The target was a CBS domain protein from Bacillota.

Target sequence: MDIKEIMTTNIVSVPENTSLKDIAKKMSDTGVGSILVIENNALNGIITDRDIVTRGLASDKDINTLTACDVMTKNVITASINEDLDHVIDLMSDHQVKRIPIMDSNEVKGVVSLGDMSQTYILEDDAGEVLHDITEKSFNQ

Starting minibinder sequence: SEEEEEEEEEEEEEEEDDEDLERIAAELAKFGVGAEEILEAIRSLGFTPEEKREVRQFIKFFYVLARLDGGISPERMRREILAFIRERARRRQ

Structure prediction before any mutation:
């Protein structure tokens, strides 16, 4: 199975100066738990809903003054579109992440997610229940 | 000498074919999963190199799931891996 066959090309992102309120609204409107920070076609970071709580609401700063660049994780774990899917799976395991942005040079071409991969496999009922619980938790949290 | 060269090439090709099985065995060993039944199934079903890569990818993927859920027993992992292999074989029919 190839990265291009499994990746999602509909990328949900915001610019660096996007307010936390607008980021949360975009998460709600699109149903995602994480958003890429892309400026001038360059991937600058990633923001999870947990980051909004732990770095936004929990900070000493007025949440109304915070933007994407204030709360984003800058060292995003990524993979090249020219790499094998095995490498993407290794990254998910090694870094305990559920989503890997796929890069061609500095441009984001898509995202490989644990949920997208799970839809390509047929599992027995017990393993299927575990996968469903994990993927539902990811999308709701 | 030509016959000797042909025999060496055949042996090298057999070693290259087995490389995918060695990689599968290595992944199973990482997770404490007994390999014998799984490798036997792959050999008896005549999986292509691409199909063997898909089995390896599934094993890695399932390990990620097991870590996120707090662990799955090696016996359960072996059962699910065999089920995946049987399903892939069914698609060929």
């Amino acid at each position: 199975m190839d990265i291009k066959e499994i990746m999602t090309t509909n990328i949900v992102s915001v610019p660096e100066n996007t307010s936390l309120k607008d980021i949360a609204k975009k998460m709600s409107d699109t149903g995602v738990g994480s958003i890429l920070v892309i400026e001038n076609n360059a991937l600058n970071g990633i923001i999870t809903d947990r980051d909004i709580v732990t770095r936004g609401l929990a900070s000493d700063k007025d949440i109304n003054t915070l933007t994407a660049c204030d709360v984003m994780t800058k060292n995003v774990i990524t993979a090249s579109i020219n790499e094998d899917l095995d490498h993407v799976i290794d990254l998910m395991s090694d870094h305990q992440v559920k989503r890997i942005p796929i890069m061609d040079s500095n441009e984001v071409k898509g995202v490989v997610s644990l949920g997208d991969m799970s839809q390509t496999y047929i599992l027995e009922d017990d393993a299927g229940e575990v996968l469903h619980d994990i993927t539902e938790k990811s999308f709701n949290q | 000498s030509e016959e000797e060269e042909e025999e060496e090439e055949e042996e090298e090709e057999e070693e290259e074919d087995d490389e995918d099985l060695e990689r599968i065995a290595a992944e199973l060993a990482k997770f404490g999963v007994g390999a014998e039944e799984i490798l036997e199934a792959i050999r008896s079903l005549g999986f292509t190199p691409e199909e063997k890569r898909e089995v390896r990818q599934f094993i890695k993927f399932f390990y990620v799931l097991a870590r996120l859920d707090g662990g799955i027993s090696p016996e359960r992992m072996r059962r699910e891996i065999l089920a995946f292999i049987r399903e892939r074989a069914r698609r060929r029919q």

All structures and outcomes described here are predictions from a structural model, and none has been checked by measurement.

The first design made the swap Phe58Tyr in the binder's third helix. With this swap made, binding would probably have been weaker than for the starting sequence, which remained the parent sequence. Phe58 had rested against the target's Tyr121 and Leu123, and the variant could not be placed reliably on the target. Tyrosine adds only a hydroxyl, so the ring may have occupied a spot with no room or no partner for a polar group.

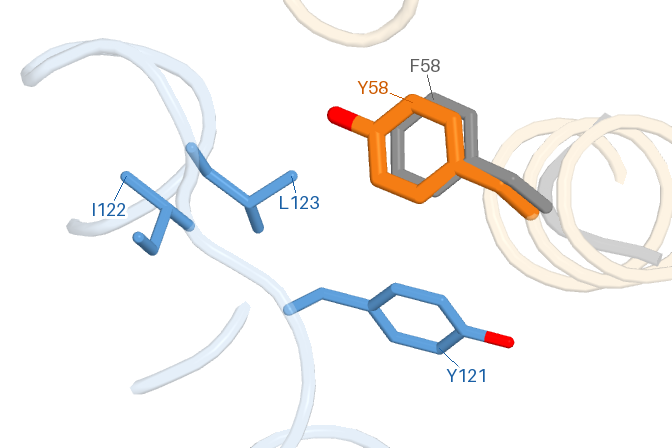
Phe58Tyr laid onto the parent's pose near target Tyr121, Ile122 and Leu123, with the old side chain gray, the new one orange and the target's residues blue. Each close-up shows one of several predicted models, with close polar atoms joined by dashes; only those that persist from model to model count as bonds in the text.

The next design combined Lys60Glu, Leu68Ala and Glu80Asp. Its predicted affinity fell far below that of the parent sequence, and the swaps were dropped. Binder Lys60 had formed salt bridges with target Asp86 and Asp90 and leaned on Ile89. Leu68 had lain against target Lys98, and Glu80, in the fourth helix, against Ala127. No dependable pose emerged. A glutamate facing the aspartates would plausibly be repelled, but the other swaps both shortened contacting side chains and may have shared the blame.

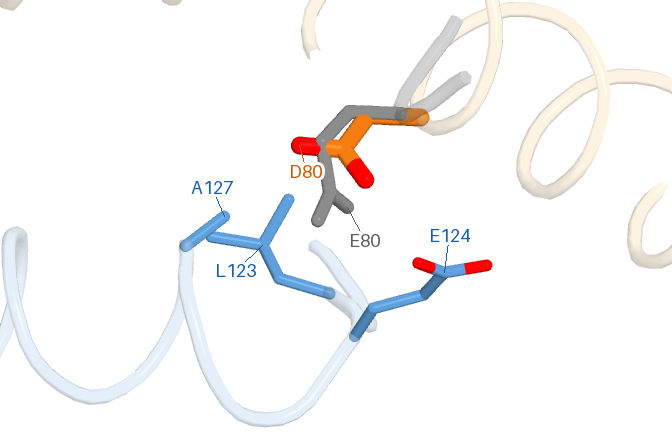
Glu80Asp laid onto the parent's pose near target Leu123, Glu124 and Ala127.

Introducing Lys60Tyr and Leu65Tyr into the binder lowered its predicted affinity, and neither swap was kept. The first removed the charge that had paired with target Asp86 and Asp90. The second put a bulky, polar-tipped ring where leucine had fitted against target Leu114 and Leu131. Either could have been costly, and the modelled complex was too uncertain to tell them apart.

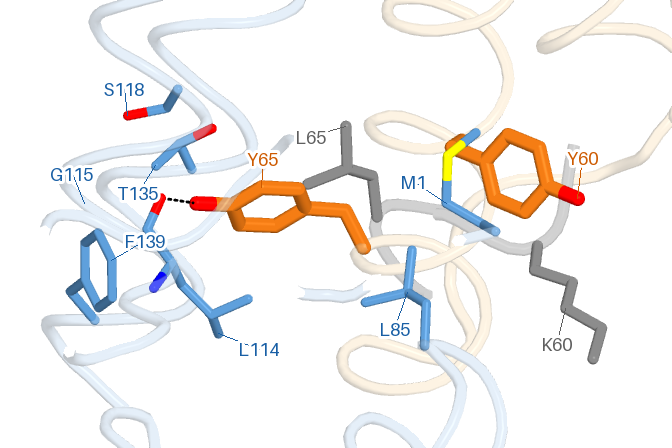
Leu65Tyr and Lys60Tyr, shown with target residues including Leu85, Leu114, Ser118 and Phe139.

With Leu65Met, the binder was expected to bind about as tightly as the parent sequence, which stayed in place. Methionine kept the contact with target Leu114 and reached Ile134 instead of Leu131. A flexible, nonpolar chain of similar size apparently served this hydrophobic patch as well as leucine did.

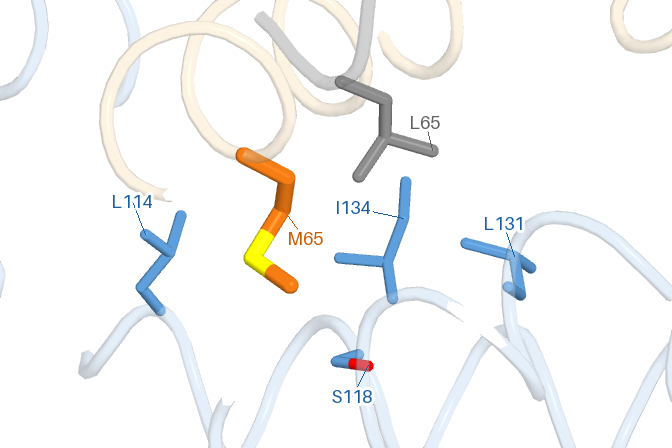
Leu65Met among target Leu114, Ser118, Leu131 and Ile134.

As for Lys60Phe, the binder ended up with worse predicted binding, and lysine was retained. The model found no convincing arrangement for the complex. Phenylalanine might have covered target Ile89, as the lysine's hydrocarbon stem had, but it offered nothing to Asp86 and Asp90. This swap isolated position 60 and, in line with the glutamate and tyrosine designs, suggested that positive charge mattered there.

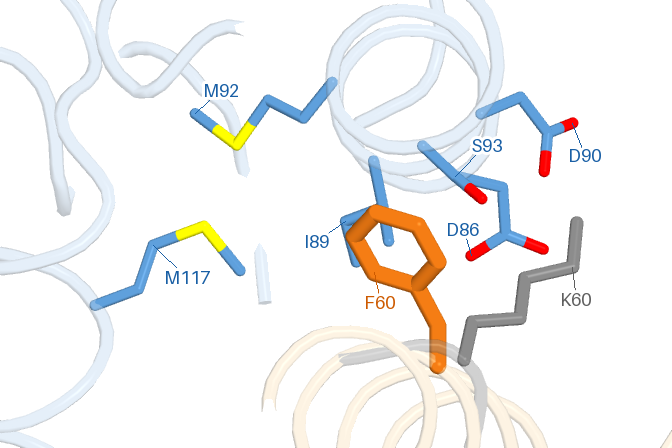
Lys60Phe laid onto the parent's pose near target Asp86, Ile89, Asp90 and Ser93.

Had Leu65Glu, Arg67Tyr and Phe84Tyr been made together, binding would probably have been severely compromised, so the parent sequence stood. Binder Arg67 had only grazed target Gln96, while Phe84 had sat against Tyr121. The new contacts could not be established. Leu65Glu was the natural suspect, because burying a carboxylate against target Leu114 and Leu131 would strip it of water without supplying a countercharge, although this design did not isolate it.

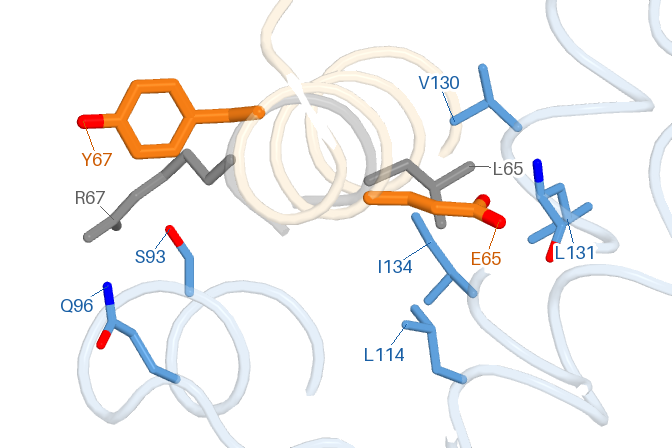
Leu65Glu and Arg67Tyr laid onto the parent's pose near target Ser93, Gln96, Leu114 and Leu131.

For Phe61Val, predicted affinity showed no real departure from the parent sequence, and the swap was not adopted. The binder's phenylalanine had spread across target Leu114, Met117, Ser118 and Tyr121, whereas valine touched Ile89 and Met117. The contacts did not explain why so much smaller a side chain cost so little, though they suggested that a nonpolar residue here need not be aromatic.

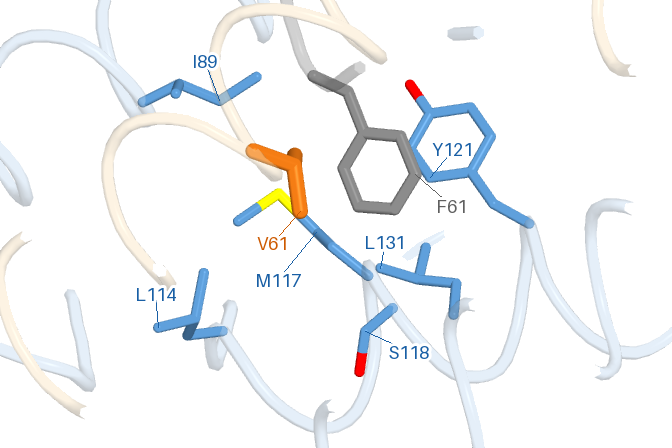
Phe61Val among target Ile89, Leu114, Met117, Ser118 and Tyr121.

Introducing Gln57Lys into the third helix sharply lowered the binder's predicted affinity, and the swap was discarded. Glutamine had lain against target Asp86 and hydrogen-bonded to it. A lysine might have seemed a good partner for that aspartate, yet the variant had no trustworthy pose. One possible reason was that the position lay too close to target Leu85 and Ile89 to accommodate a charge. Another was crowding of like charges with the binder's own Arg56 and Lys60.

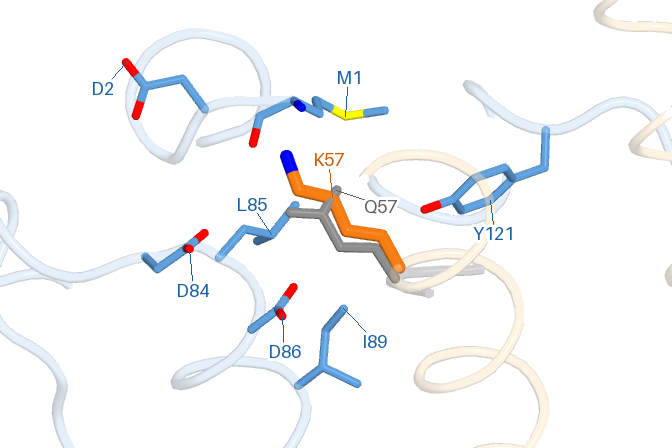
Gln57Lys laid onto the parent's pose near target Asp84, Leu85, Asp86 and Ile89.

With Phe84Leu, Glu87Tyr and Arg88Phe, all in the fourth helix, the binder was expected to bind less tightly, and the parent sequence was unchanged. Phe84 had packed against target Tyr121, while Glu87 and Arg88 had only brushed Ile122 and Tyr121, respectively. The variant's placement was uncertain. Making this stretch more hydrophobic apparently did not help, but the loss could not be assigned to any one swap.

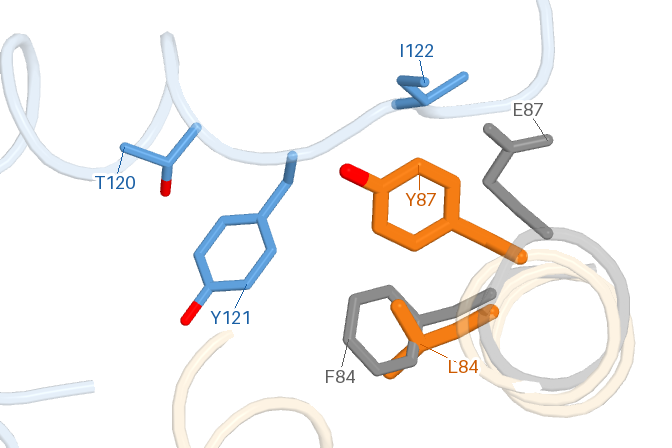
Glu87Tyr and Phe84Leu laid onto the parent's pose near target Thr120, Tyr121 and Ile122.

As for Glu80Phe, the binder was predicted to bind about as well as before, and glutamate stayed. The ring kept the contact with target Ala127 and extended to Val130. That extra nonpolar contact brought no evident benefit, which suggested that the acid at position 80 was dispensable but that a ring had little to gain there.

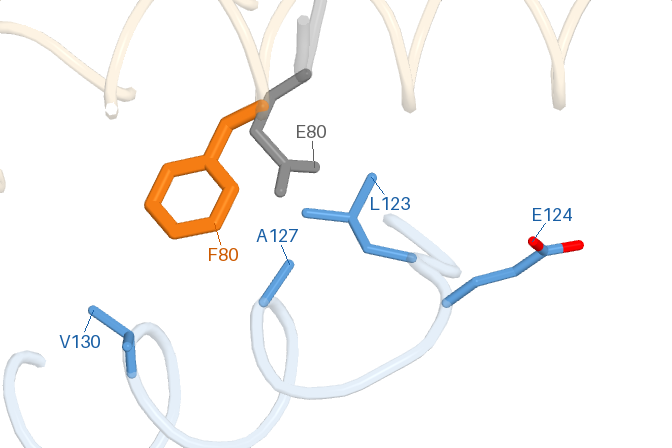
Glu80Phe beside target Leu123, Glu124, Ala127 and Val130.

Had Phe84Tyr been made alone, binding would probably have been left much as it was, and the swap was not carried forward. Tyrosine lay against target Tyr121 just as phenylalanine had, presumably with its hydroxyl out of the way. This pointed to Leu65Glu or Arg67Tyr as the source of the large predicted loss when they had accompanied it.

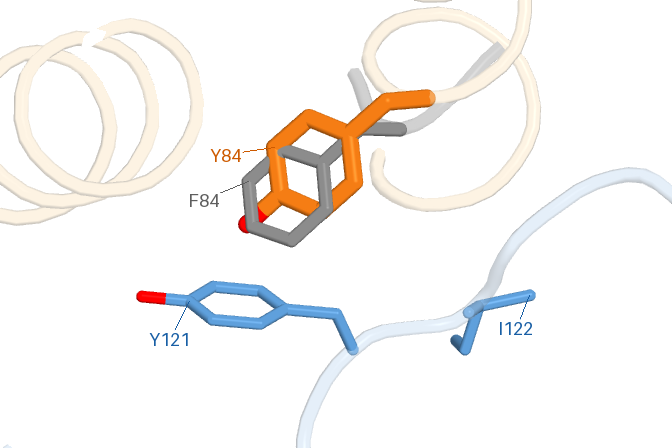
Phe84Tyr beside target Tyr121 and Ile122.

For Glu27Lys with Glu87Arg, predicted affinity improved on the parent sequence, and this design became the new parent. Position 27, in the binder's first helix, had no persistent target contact before or after. Glu87 had skimmed target Ile122, whereas Arg87 lightly touched the loop of Asp125, Asp126 and Ala127, and binder Phe84 gained a contact with Asp125. Both swaps replaced an acid with a base, which should suit so acidic a target. The gain may therefore have been broadly electrostatic, and neither swap could be credited alone.

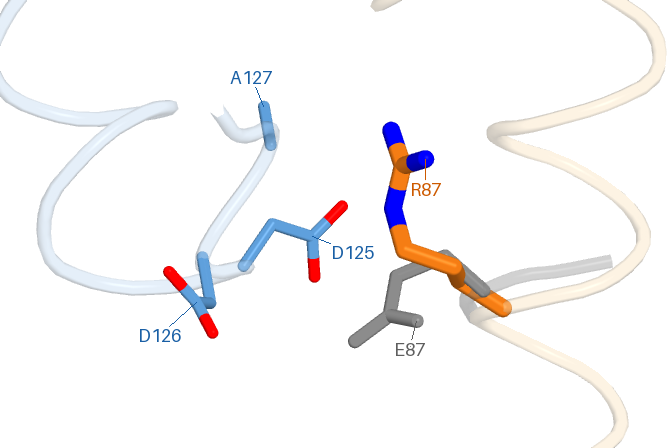
Glu87Arg near target Asp125, Asp126 and Ala127, with the earlier binder laid onto the new pose.

Introducing Arg56Lys, Gln57Ile and Arg76Glu lowered predicted affinity relative to the new parent sequence, and the set was rejected. In that parent's pose, Arg56 had no lasting target contact, and Gln57 hydrogen-bonded to the backbone of target Met1 and rested on Leu85. In the variant, Lys56 formed a salt bridge with target Asp86, as did Lys60, but Ile57 only grazed Leu85, Asp86, Ile89 and Tyr121.

The fourth helix meanwhile lost contacts. Glu76 gave up the arginine's light touch on target Val130 and Asp133, Phe84 left Tyr121, and Arg88 lost its salt bridge with Asp125. An acid near Asp133 may have pushed this helix away, outweighing the new pairings at Asp86.

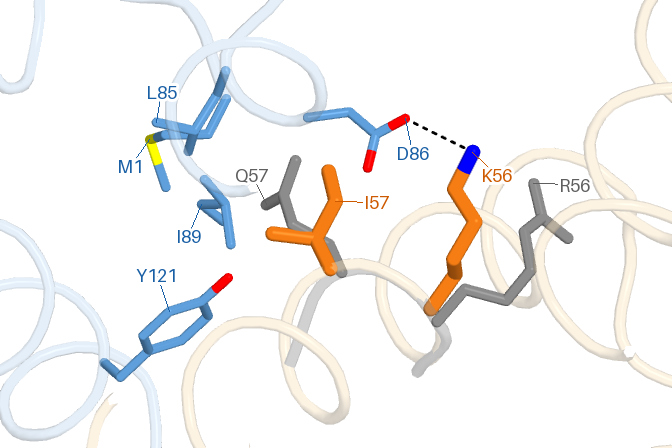
Gln57Ile and Arg56Lys near target Met1, Leu85, Asp86, Ile89 and Tyr121.

With Gln57Ile alone, the binder was expected to bind more tightly, and this design became the parent sequence. Isoleucine gave up the hydrogen bond to target Met1 but settled against Leu85, Asp86 and Ile89. Binder Arg53 now hydrogen-bonded to the Met1 backbone and formed salt bridges with target Asp2 and Asp84, although Phe84 and Arg88 lost their contacts with Asp125. Position 57 thus appeared to be a largely nonpolar site, which would also account for the poor showing of lysine. The preceding design's decline probably came from Arg56Lys, Arg76Glu or their interplay with the isoleucine.

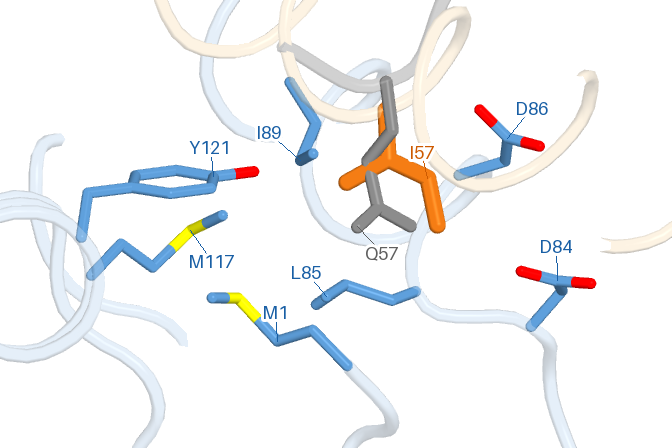
Gln57Ile among target Met1, Asp84, Leu85, Asp86 and Ile89.

As for Lys27Ser, Leu65Asp and Asp69Trp, the binder ended up with far worse predicted binding, and none of them was kept. In the parent sequence, Lys27 had brushed target Ser93, Leu65 had lain against Ile134, and Asp69 had formed a salt bridge with Lys98. The variant could not be positioned with any certainty. It removed that charge pair and again put an acid on the hydrophobic patch at position 65, either of which could have contributed.

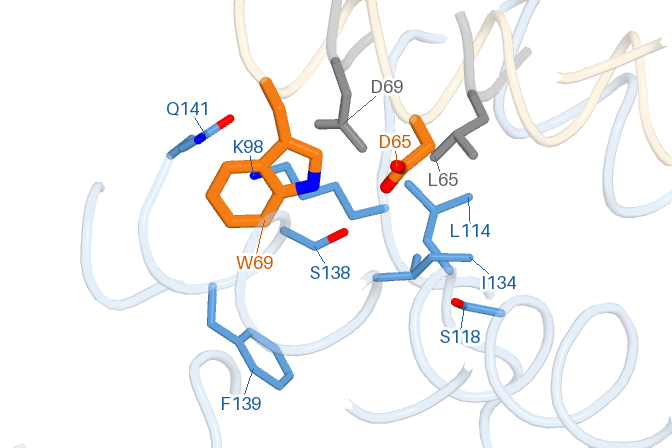
Leu65Asp and Asp69Trp, shown with target residues including Lys98, Leu114, Ile134 and Phe139.

Had Gly34Pro, Phe62Ile and Arg67Val been made together, binding would probably have improved, and all were carried into the parent sequence. Binder Phe62 had packed against target Val130 and Leu131, and Arg67 had hydrogen-bonded to Ser93, but neither replacement held a steady contact. Position 34, in a binder loop, had none in either form. The contacts therefore did not explain the gain. Proline may have stiffened the loop, or the smaller side chains may have let the third helix seat better, but neither idea was tested separately.

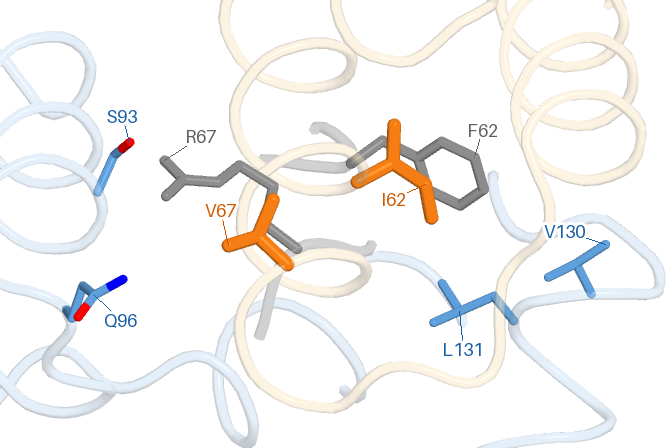
Phe62Ile and Arg67Val near target Ser93, Gln96, Val130 and Leu131.

For Val64Ala, predicted affinity stayed about level with the parent sequence, and valine was retained. Valine had touched target Met92, Ser93 and Leu114, while alanine reached only Leu114. Elsewhere, binder Lys27 gained a salt bridge with target Asp90, Phe58 met Leu131, and Tyr63 met Ser93. In exchange, Glu54 lost its hydrogen bond to the target's Met1 backbone, Ile57 left Ile89, and Lys60 lost its salt bridge with Asp86. These gains and losses seemed roughly to cancel.

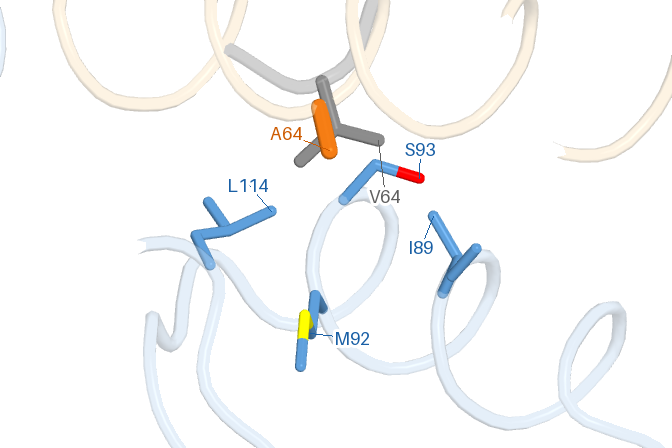
Val64Ala among target Ile89, Met92, Ser93 and Leu114.

The best design overall carried Glu27Lys, Gly34Pro, Gln57Ile, Phe62Ile, Arg67Val and Glu87Arg. It was predicted to bind far better than the starting sequence, and its interface was modelled with confidence.

Final sequence: SEEEEEEEEEEEEEEEDDEDLERIAAKLAKFGVPAEEILEAIRSLGFTPEEKREVRIFIKFIYVLAVLDGGISPERMRREILAFIRRRARRRQ

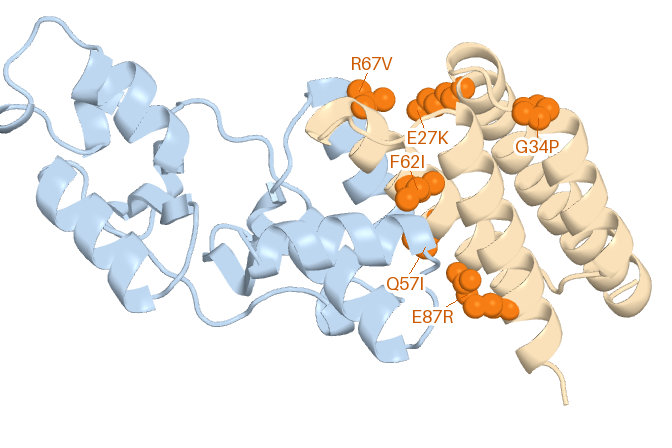
The whole final complex, with the target pale blue, the binder pale orange and the side chains that differ from the start as orange spheres.

Taken together, the predictions favored a nonpolar face on the binder's third helix. Ile57 lay against target Leu85 and Ile89, Phe58 against Tyr121, Phe61 against Leu114, Met117, Tyr121 and Leu131, Val64 against Met92 and Leu114, and Leu65 against Ile134. Phe84 covered Tyr121 from the fourth helix. Size was partly negotiable, since valine at 61, alanine at 64, methionine at 65 and tyrosine at 84 were each tolerated.

Around that core, the predictions favored basic side chains facing the target's acids. Lys60, paired with target Asp86 and Asp90, had the most direct support. In the final model, binder Arg53 also met target Asp2 and Asp84, Arg56 met Asp86, Arg76 met Asp133, and Arg87, Arg88 and Arg91 gathered around Asp126. Binder Asp69 supplied the opposite charge for target Lys98, and Glu80 hydrogen-bonded to the backbone of Gly128 and Val130.

The predictions argued against lysine at 57, tyrosine at 58 and loss of the positive charge at 60. Less directly, because these swaps came only in combinations, they also disfavored an acid or tyrosine at 65, an acid at 76 and aromatic residues at 87 and 88.